# Nanobody design against thiamine biosynthesis protein ThiS

Target, ThiS from unclassified Spartobacteria (possibly one domain of the protein): MIEIFLNGERRALPSVHTISDVVTALGLVPPMILIEHNGTALRRSEWPSTSISDQDRLEILQVAAGG

Starting nanobody, numbered sequentially along the chain: EVQLVESGGGLVQPGGSLRLSCVGSGRTIIFYIMGWYRQAPGQEPEFLARIAGNGNIDYADSVKGRFTISRDLAKSTVYLQMDYLKPEDTAVYYCNAQNLLYNTEAWGQGTQVTVSS

Predicted complex (target, then binder):
């Protein structure tokens, strides 16, 4: 279990090792989100190979449809 | 925030089937983990099934094989198909939406399911 800052809030995440793991754990839809990891904007192709560590900062923007 | 309205409950004989519907409005349901719960009098809500925005599905062991969750995104609707119903399934059934990215949660008003001879 690691603890990260997700959109500025502390969040404990079990069994995650990569950014892709986080996306799956939160139930998010990959084409509908944008991710910045520790100040670096990530392409979707980079998510499976980008490790996430305790105390990392993750900013995720969810694209609203019709709202 | 999303608003949820359940329907489809009713009285059914043991061994029968029902399909519950949950219509979401205000926000697209694809942003949410949509779930079904039930509550019998004097008990905490019991998790039954959920479907995440990415399509991942989980069931409680107590209903696996008998209940099926599905959705129609175009209709902003989540369904719970309940087969082989038993008297023990009698409860108020609730639809739930969770956005784990923002830590928000919404509940519907509930629909009564009664399984009785």
């Amino acid at each position: 279990m690691i603890e990260i800052f997700l959109n500025g809030e502390r969040r404990a995440l079990p069994s995650v090792h990569t950014i892709s793991d986080v996306v799956t754990a939160l139930g998010l839809v990959p084409p509908m989100i944008l991710i910045e990891h520790n100040g670096t904007a990530l392409r979707r192709s980079e998510w499976p190979s980008t490790s996430i560590s305790d105390q990392d900062r993750l900013e995720i923007l969810q694209v609203a449809a019709g709202g | 925030e999303v608003q949820l309205v359940e329907s489809g409950g009713g009285l059914v004989q043991p061994g029968g089937s029902l399909r519950l519907s949950c219509v979401g409005s205000g926000r697209t349901i694809i942003f949410y983990i949509m779930g079904w719960y039930r509550q019998a009098p004097g008990q905490e809500p019991e998790f039954l099934a959920r479907i995440a925005g990415n399509g991942n599905i989980d069931y409680a062991d107590s209903v696996k094989g008998r209940f099926t969750i599905s959705r129609d995104l175009a209709k902003s609707t989540v369904y719970l198909q309940m087969d082989y119903l038993k008297p023990e399934d009698t409860a108020v059934y609730y639809c739930n939406a969770q956005n784990l990215l923002y830590n928000t949660e919404a509940w519907g008003q509930g629909t009564q399911v009664t399984v009785s001879s």

All structures and binding changes described here are computed predictions, not laboratory measurements.

## Round 1: A to N at position 52, N to Q at position 99

Swapping A to N at position 52 in CDR2 and N to Q at position 99 in CDR3 gives a poorer predicted binder, so the starting design remains the template. Originally, A52 grazes target G27 and N99 hydrogen-bonds to target Q62. The variant has no reliable pose. Either larger side chain might disturb the fit, but their effects cannot be separated.

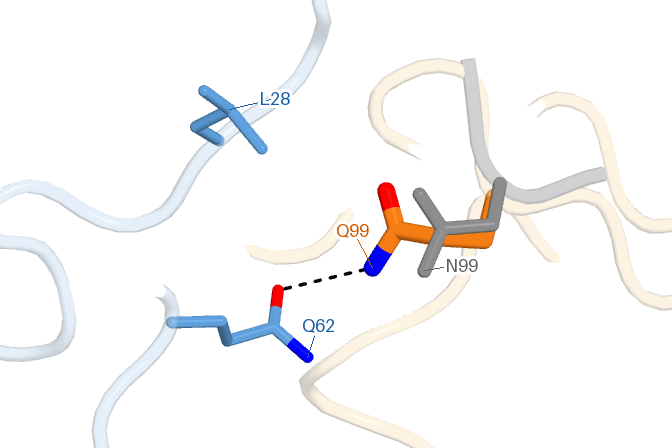
N to Q at position 99, with the old side chain gray, the new one orange, and target L28 and Q62 blue. Throughout, dashed lines are the polar contacts of just the one model drawn; the text goes by what most predictions agree on, which may be fewer bonds.

## Round 2: N to V at position 56

With N to V at position 56 in CDR2, the design scores about level with the template, which stays. N56 only brushes target T24, and V56 makes no lasting contact, suggesting that this position contributes little.

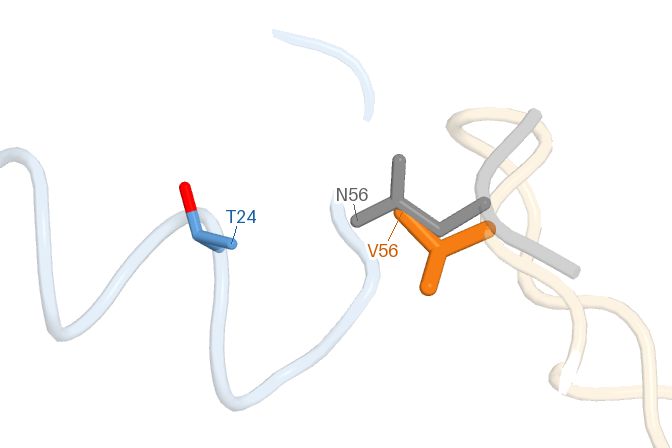
N to V at position 56, with target T24.

## Round 3: I to R at position 30

The CDR1 swap of I to R at position 30 underperforms in silico and is dropped. I30 rests against target V29 and M32, while the arginine variant cannot be placed with confidence. A charged group is probably a poor match for this hydrophobic patch.

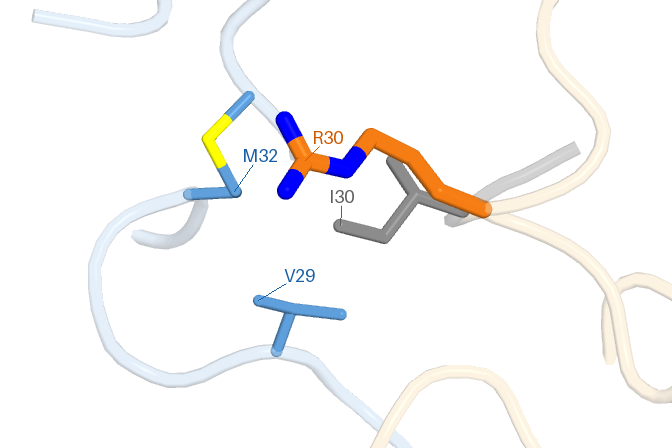
I to R at position 30, with target V29 and M32.

## Round 4: G to H at position 53

Changing G to H at position 53 in CDR2 is disfavored by the calculation, and glycine stays. G53 forms a backbone-to-backbone hydrogen bond with target G27. No dependable pose emerges with histidine, but such a close approach of main chains may leave little room for a ring.

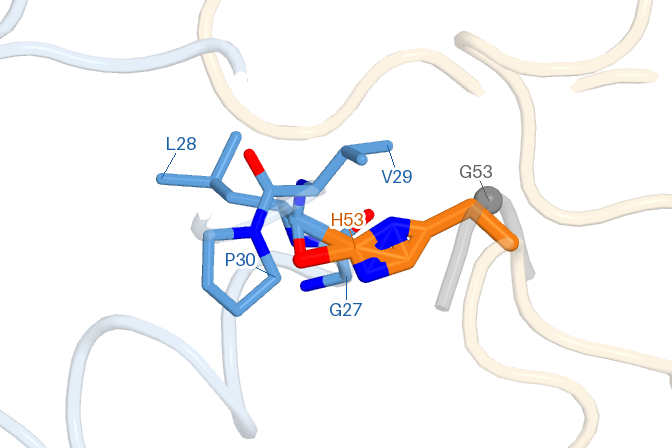
G to H at position 53, with target G27, L28, V29 and P30.

## Round 5: L to F at position 101

The swap of L to F at position 101 in CDR3 is far inferior by the score and is discarded. L101 nestles against target L6, I60 and Q62 and makes a backbone hydrogen bond to target R11. The variant's placement is uncertain. Since phenylalanine is also hydrophobic, its size or shape is the likelier problem.

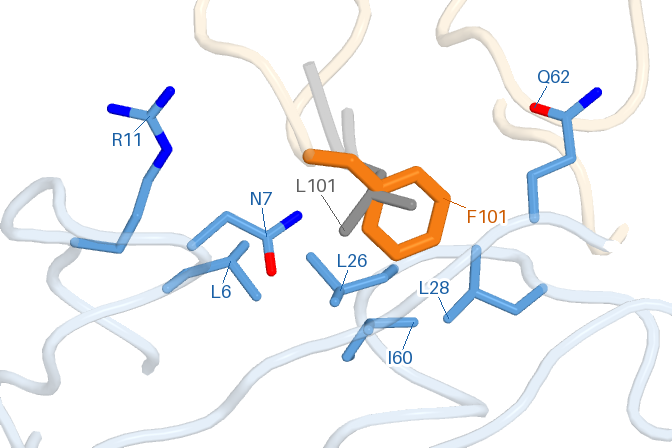
L to F at position 101, with target residues including L6, R11, I60 and Q62.

## Round 6: T to I at position 28

Predicted binding is essentially unchanged by T to I at position 28 in CDR1, so the template keeps threonine. T28 has no stable partner, whereas the binder's I28 lies against target A64. This added contact with a small side chain apparently offers little.

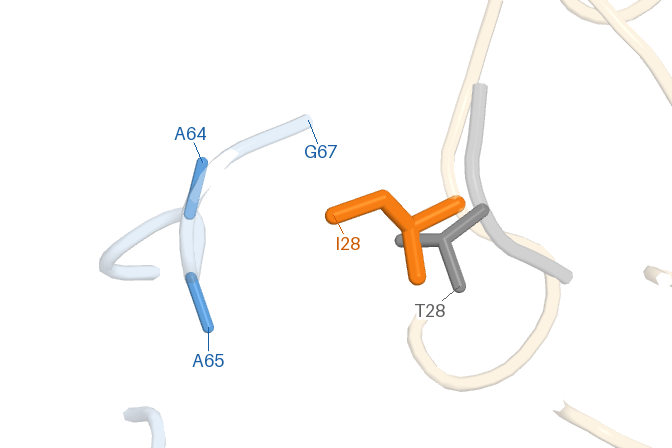
T to I at position 28, with target A64, A65 and G67.

## Round 7: I to K at position 30, N to D at position 103

Together, I to K at position 30 and N to D at position 103 make a much poorer predicted binder, and neither is kept. In the template, I30 meets target V29 and M32, and N103 in CDR3 leans on target R11. Aspartate could in principle pair with that arginine, but no trustworthy pose supports this. A penalty for charge at position 30 would agree with round 3, although neither swap is tested alone.

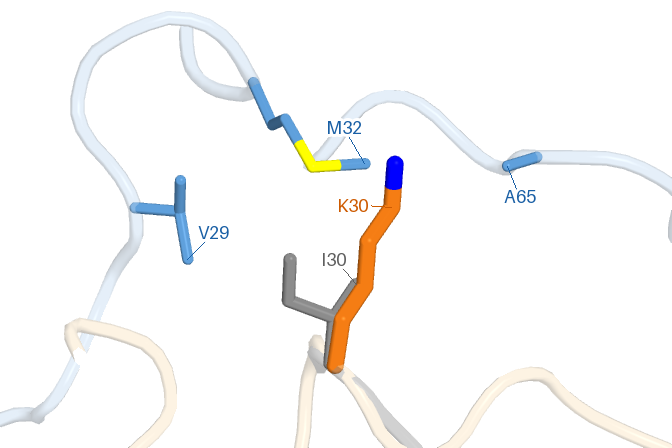
I to K at position 30, laid onto the earlier design's pose, with target V29, M32 and A65.

## Round 8: I to L at position 30

The design with I to L at position 30 outperforms the template in silico and replaces it. L30 touches target V29 and M32 just as I30 does, so the contacts alone do not explain the gain. Leucine branches farther from the backbone, which may fit this hydrophobic patch more comfortably.

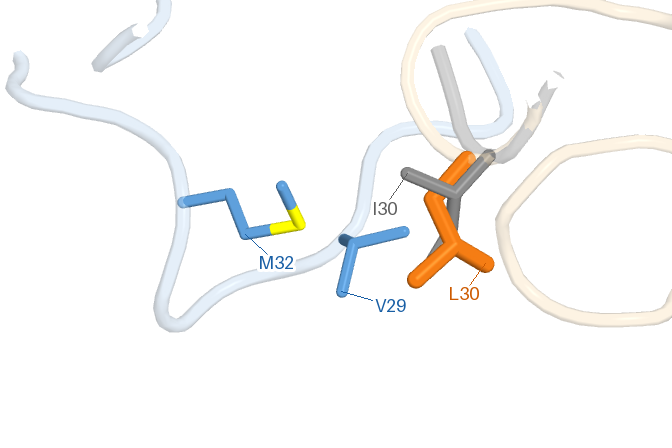
I to L at position 30, with target V29 and M32.

## Round 9: I to T at position 33, Y to T at position 102

Combining I to T at position 33 in CDR1 with Y to T at position 102 in CDR3 is favored by the calculation, and both enter the template. I33 skims target L26, while T33 has no consistent contact. Y102 lies against target Q62, while T102 just reaches target R11.

Added contact at these positions therefore does not explain the result. Smaller side chains may let the loops settle better, but neither swap can take the credit alone.

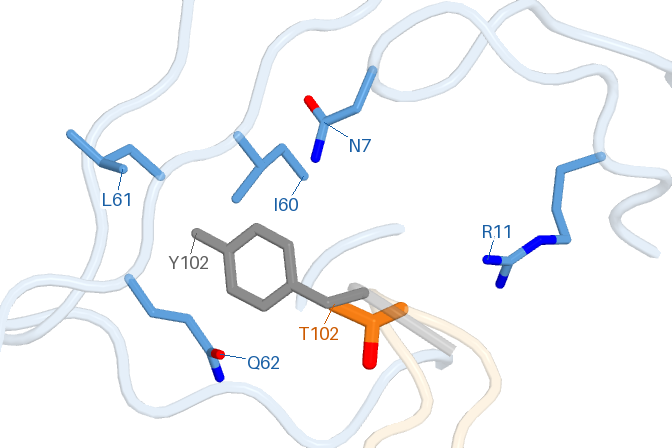
Y to T at position 102, with target residues including R11 and Q62.

## Round 10: T to D at position 102

Swapping T to D at position 102 leaves the design on a par with the template by the score, and threonine stays. Despite its negative charge, D102 only grazes target R11, as T102 does.

Elsewhere, binder N54 gains a hydrogen bond to the backbone of target T24. Binder L100 trades target L26 for G27 and L28 and loses its backbone hydrogen bond to target R11. These gains and losses may roughly cancel.

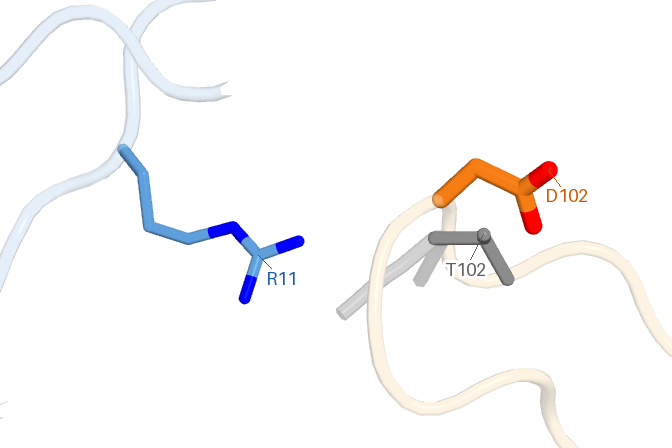
T to D at position 102, with target R11.

## Round 11: F to R at position 31, L to W at position 101

The pairing of F to R at position 31 in CDR1 with L to W at position 101 is strongly disfavored by the calculation and is dropped. F31 covers target M32, Q62, V63 and A64, with a backbone hydrogen bond to Q62. L101 sits against target L6, I60 and Q62, with its backbone hydrogen bond to R11.

The variant yields no reliable pose. Crowding by tryptophan would echo round 5, and arginine may suit the largely nonpolar surface poorly, but their shares of the loss are unknown.

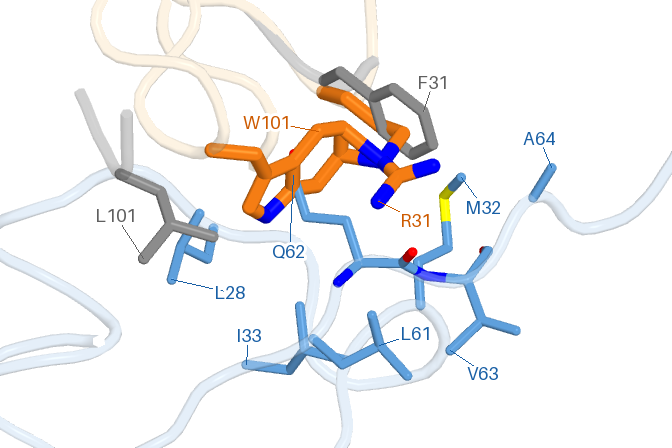
F to R at position 31 and L to W at position 101, laid onto the earlier design's pose, with target residues including L28, M32 and Q62.

## Round 12: F to L at position 31

On its own, F to L at position 31 is inferior by the score, so phenylalanine stays. L31 holds on to target M32 and Q62 but loses V63, A64 and the backbone hydrogen bond to Q62. Hydrophobicity alone seems insufficient here, with the broad ring probably needed to span the surface.

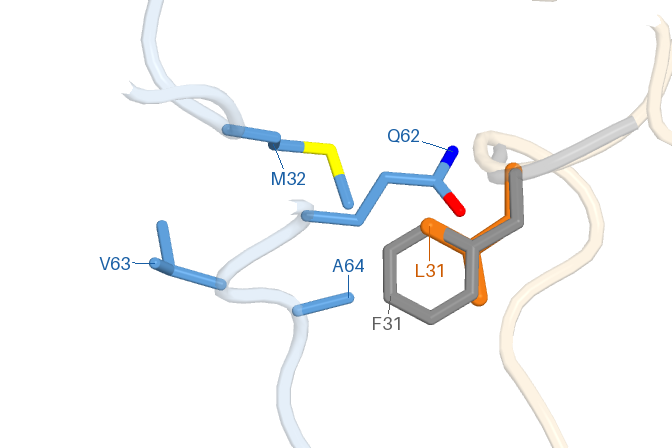
F to L at position 31, with target M32, Q62, V63 and A64.

## Round 13: L to M at position 100

Changing L to M at position 100 in CDR3 gives a better predicted binder, which becomes the template. M100 preserves both the packing against target L26 and the backbone hydrogen bond to target R11. Next to it, binder L101 gains contact with target L28, while binder N99 loses its hydrogen bond to target Q62. The flexible, unbranched methionine may allow the loop to seat more snugly.

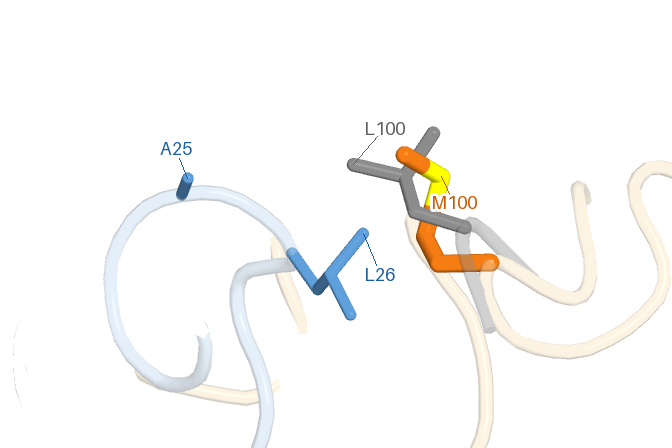
L to M at position 100, with target A25 and L26.

## Round 14: M to Q at position 100

The swap of M to Q at position 100 underperforms in silico and is not carried forward. Q100 keeps the same contacts with target L26 and R11, and binder N99 even recovers its hydrogen bond to target Q62. Glutamine resembles methionine in length, so the likely cost is placing a polar amide against a leucine.

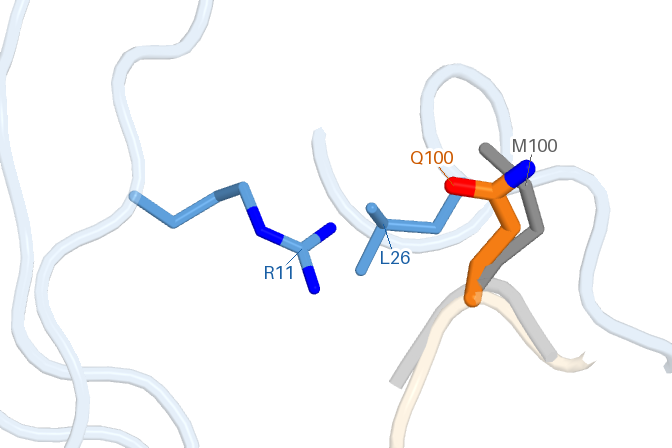
M to Q at position 100, with target R11 and L26.

## Round 15: L to V at position 101

With L to V at position 101, the design is superior by the score and takes over as the template. V101 gives up target L6 but retains L28, I60, Q62 and the backbone hydrogen bond to R11. Binder N99 regains its hydrogen bond to target Q62, and binder N103 again rests on target R11. Given the phenylalanine and tryptophan results, this suggests a tight site where a compact side chain lets its neighbors approach.

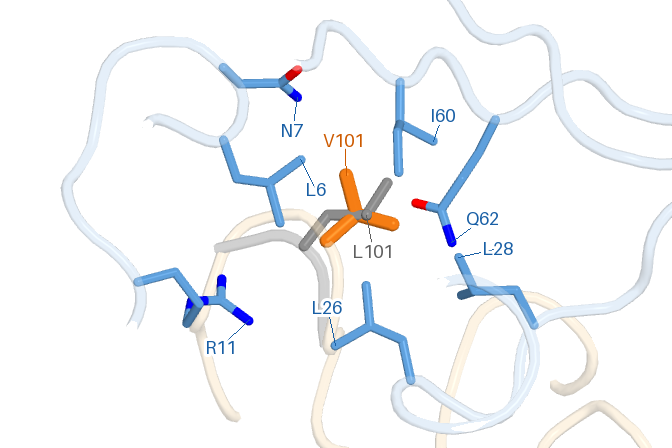
L to V at position 101, with target residues including L6, R11, L28, I60 and Q62.

## Round 16: T to F at position 33

The calculation disfavors T to F at position 33, and the template is unchanged. T33 now lightly touches target L26, whereas F33 presses against L26 and G27. The extra contact does not account for the loss. One possibility is that the ring interferes with CDR2 and binder M100, which use the same stretch of target.

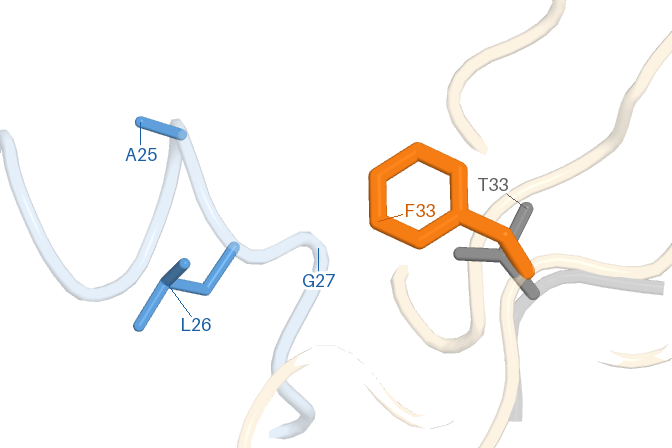
T to F at position 33, with target A25, L26 and G27.

## Round 17: L to V at position 30

Swapping L to V at position 30 produces a far poorer predicted binder, so leucine stays. V30 still meets target M32 but no longer reaches V29, and a contact gained between binder F31 and target A64 does not compensate. Valine appears too short for a patch that both leucine and isoleucine can bridge.

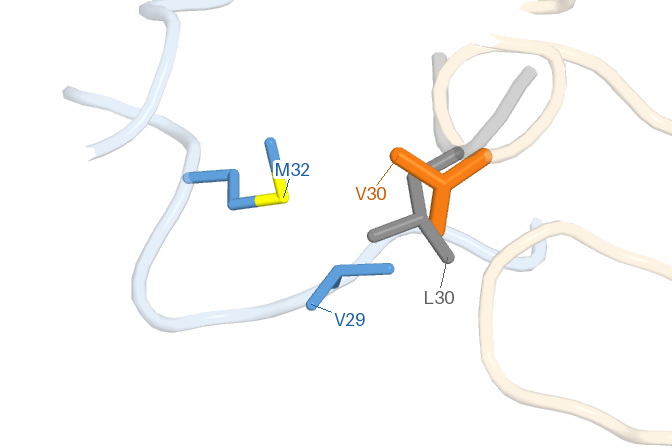
L to V at position 30, with target V29 and M32.

## The resulting design

The best design overall is the template from round 15, which is far superior to the start by the score and has a confidently predicted interface. It carries I to L at position 30, I to T at position 33, L to M at position 100, L to V at position 101 and Y to T at position 102.

Final sequence: EVQLVESGGGLVQPGGSLRLSCVGSGRTILFYTMGWYRQAPGQEPEFLARIAGNGNIDYADSVKGRFTISRDLAKSTVYLQMDYLKPEDTAVYYCNAQNMVTNTEAWGQGTQVTVSS

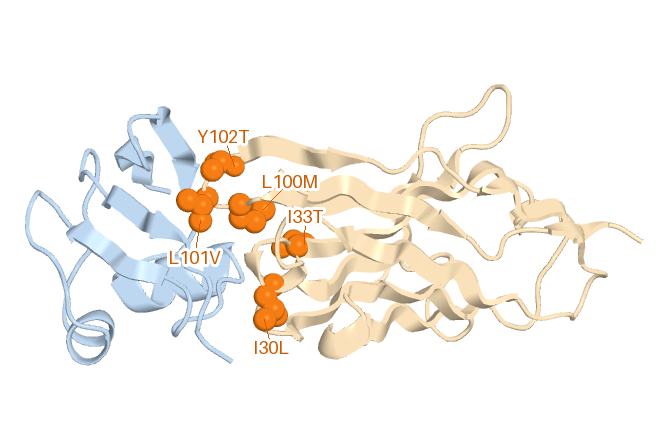
The whole final complex, with the target pale blue, the binder pale orange and the side chains that differ from the start as orange spheres.

## What ThiS wants from a binder

The predictions favor hydrophobic side chains closely matched in size to each site. In CDR1, that means leucine at position 30 to bridge target V29 and M32, and phenylalanine at position 31 to cover target M32, Q62 and V63. In CDR3, they favor flexible methionine at position 100 against target L26, and compact valine at position 101 against target L28, I60 and Q62.

Backbone hydrogen bonds frame this modelled packing, linking binder G53 and N54 to target G27, and binder M100 and V101 to target R11. The favored design also keeps small A52 by target G27, polar N99 by target Q62 and N103 by target R11, and has threonine at positions 33 and 102, although the individual value of these residues is less certain.

The calculations argue against positive charge or a shorter chain at binder position 30, losing the ring at 31, a polar amide at 100, and bulky rings at 33, 53 or 101. The swaps tried at 28 and 56, and aspartate at 102, make little predicted difference. Extra contact alone is a poor guide, since the predictions appear to reward fit more than coverage.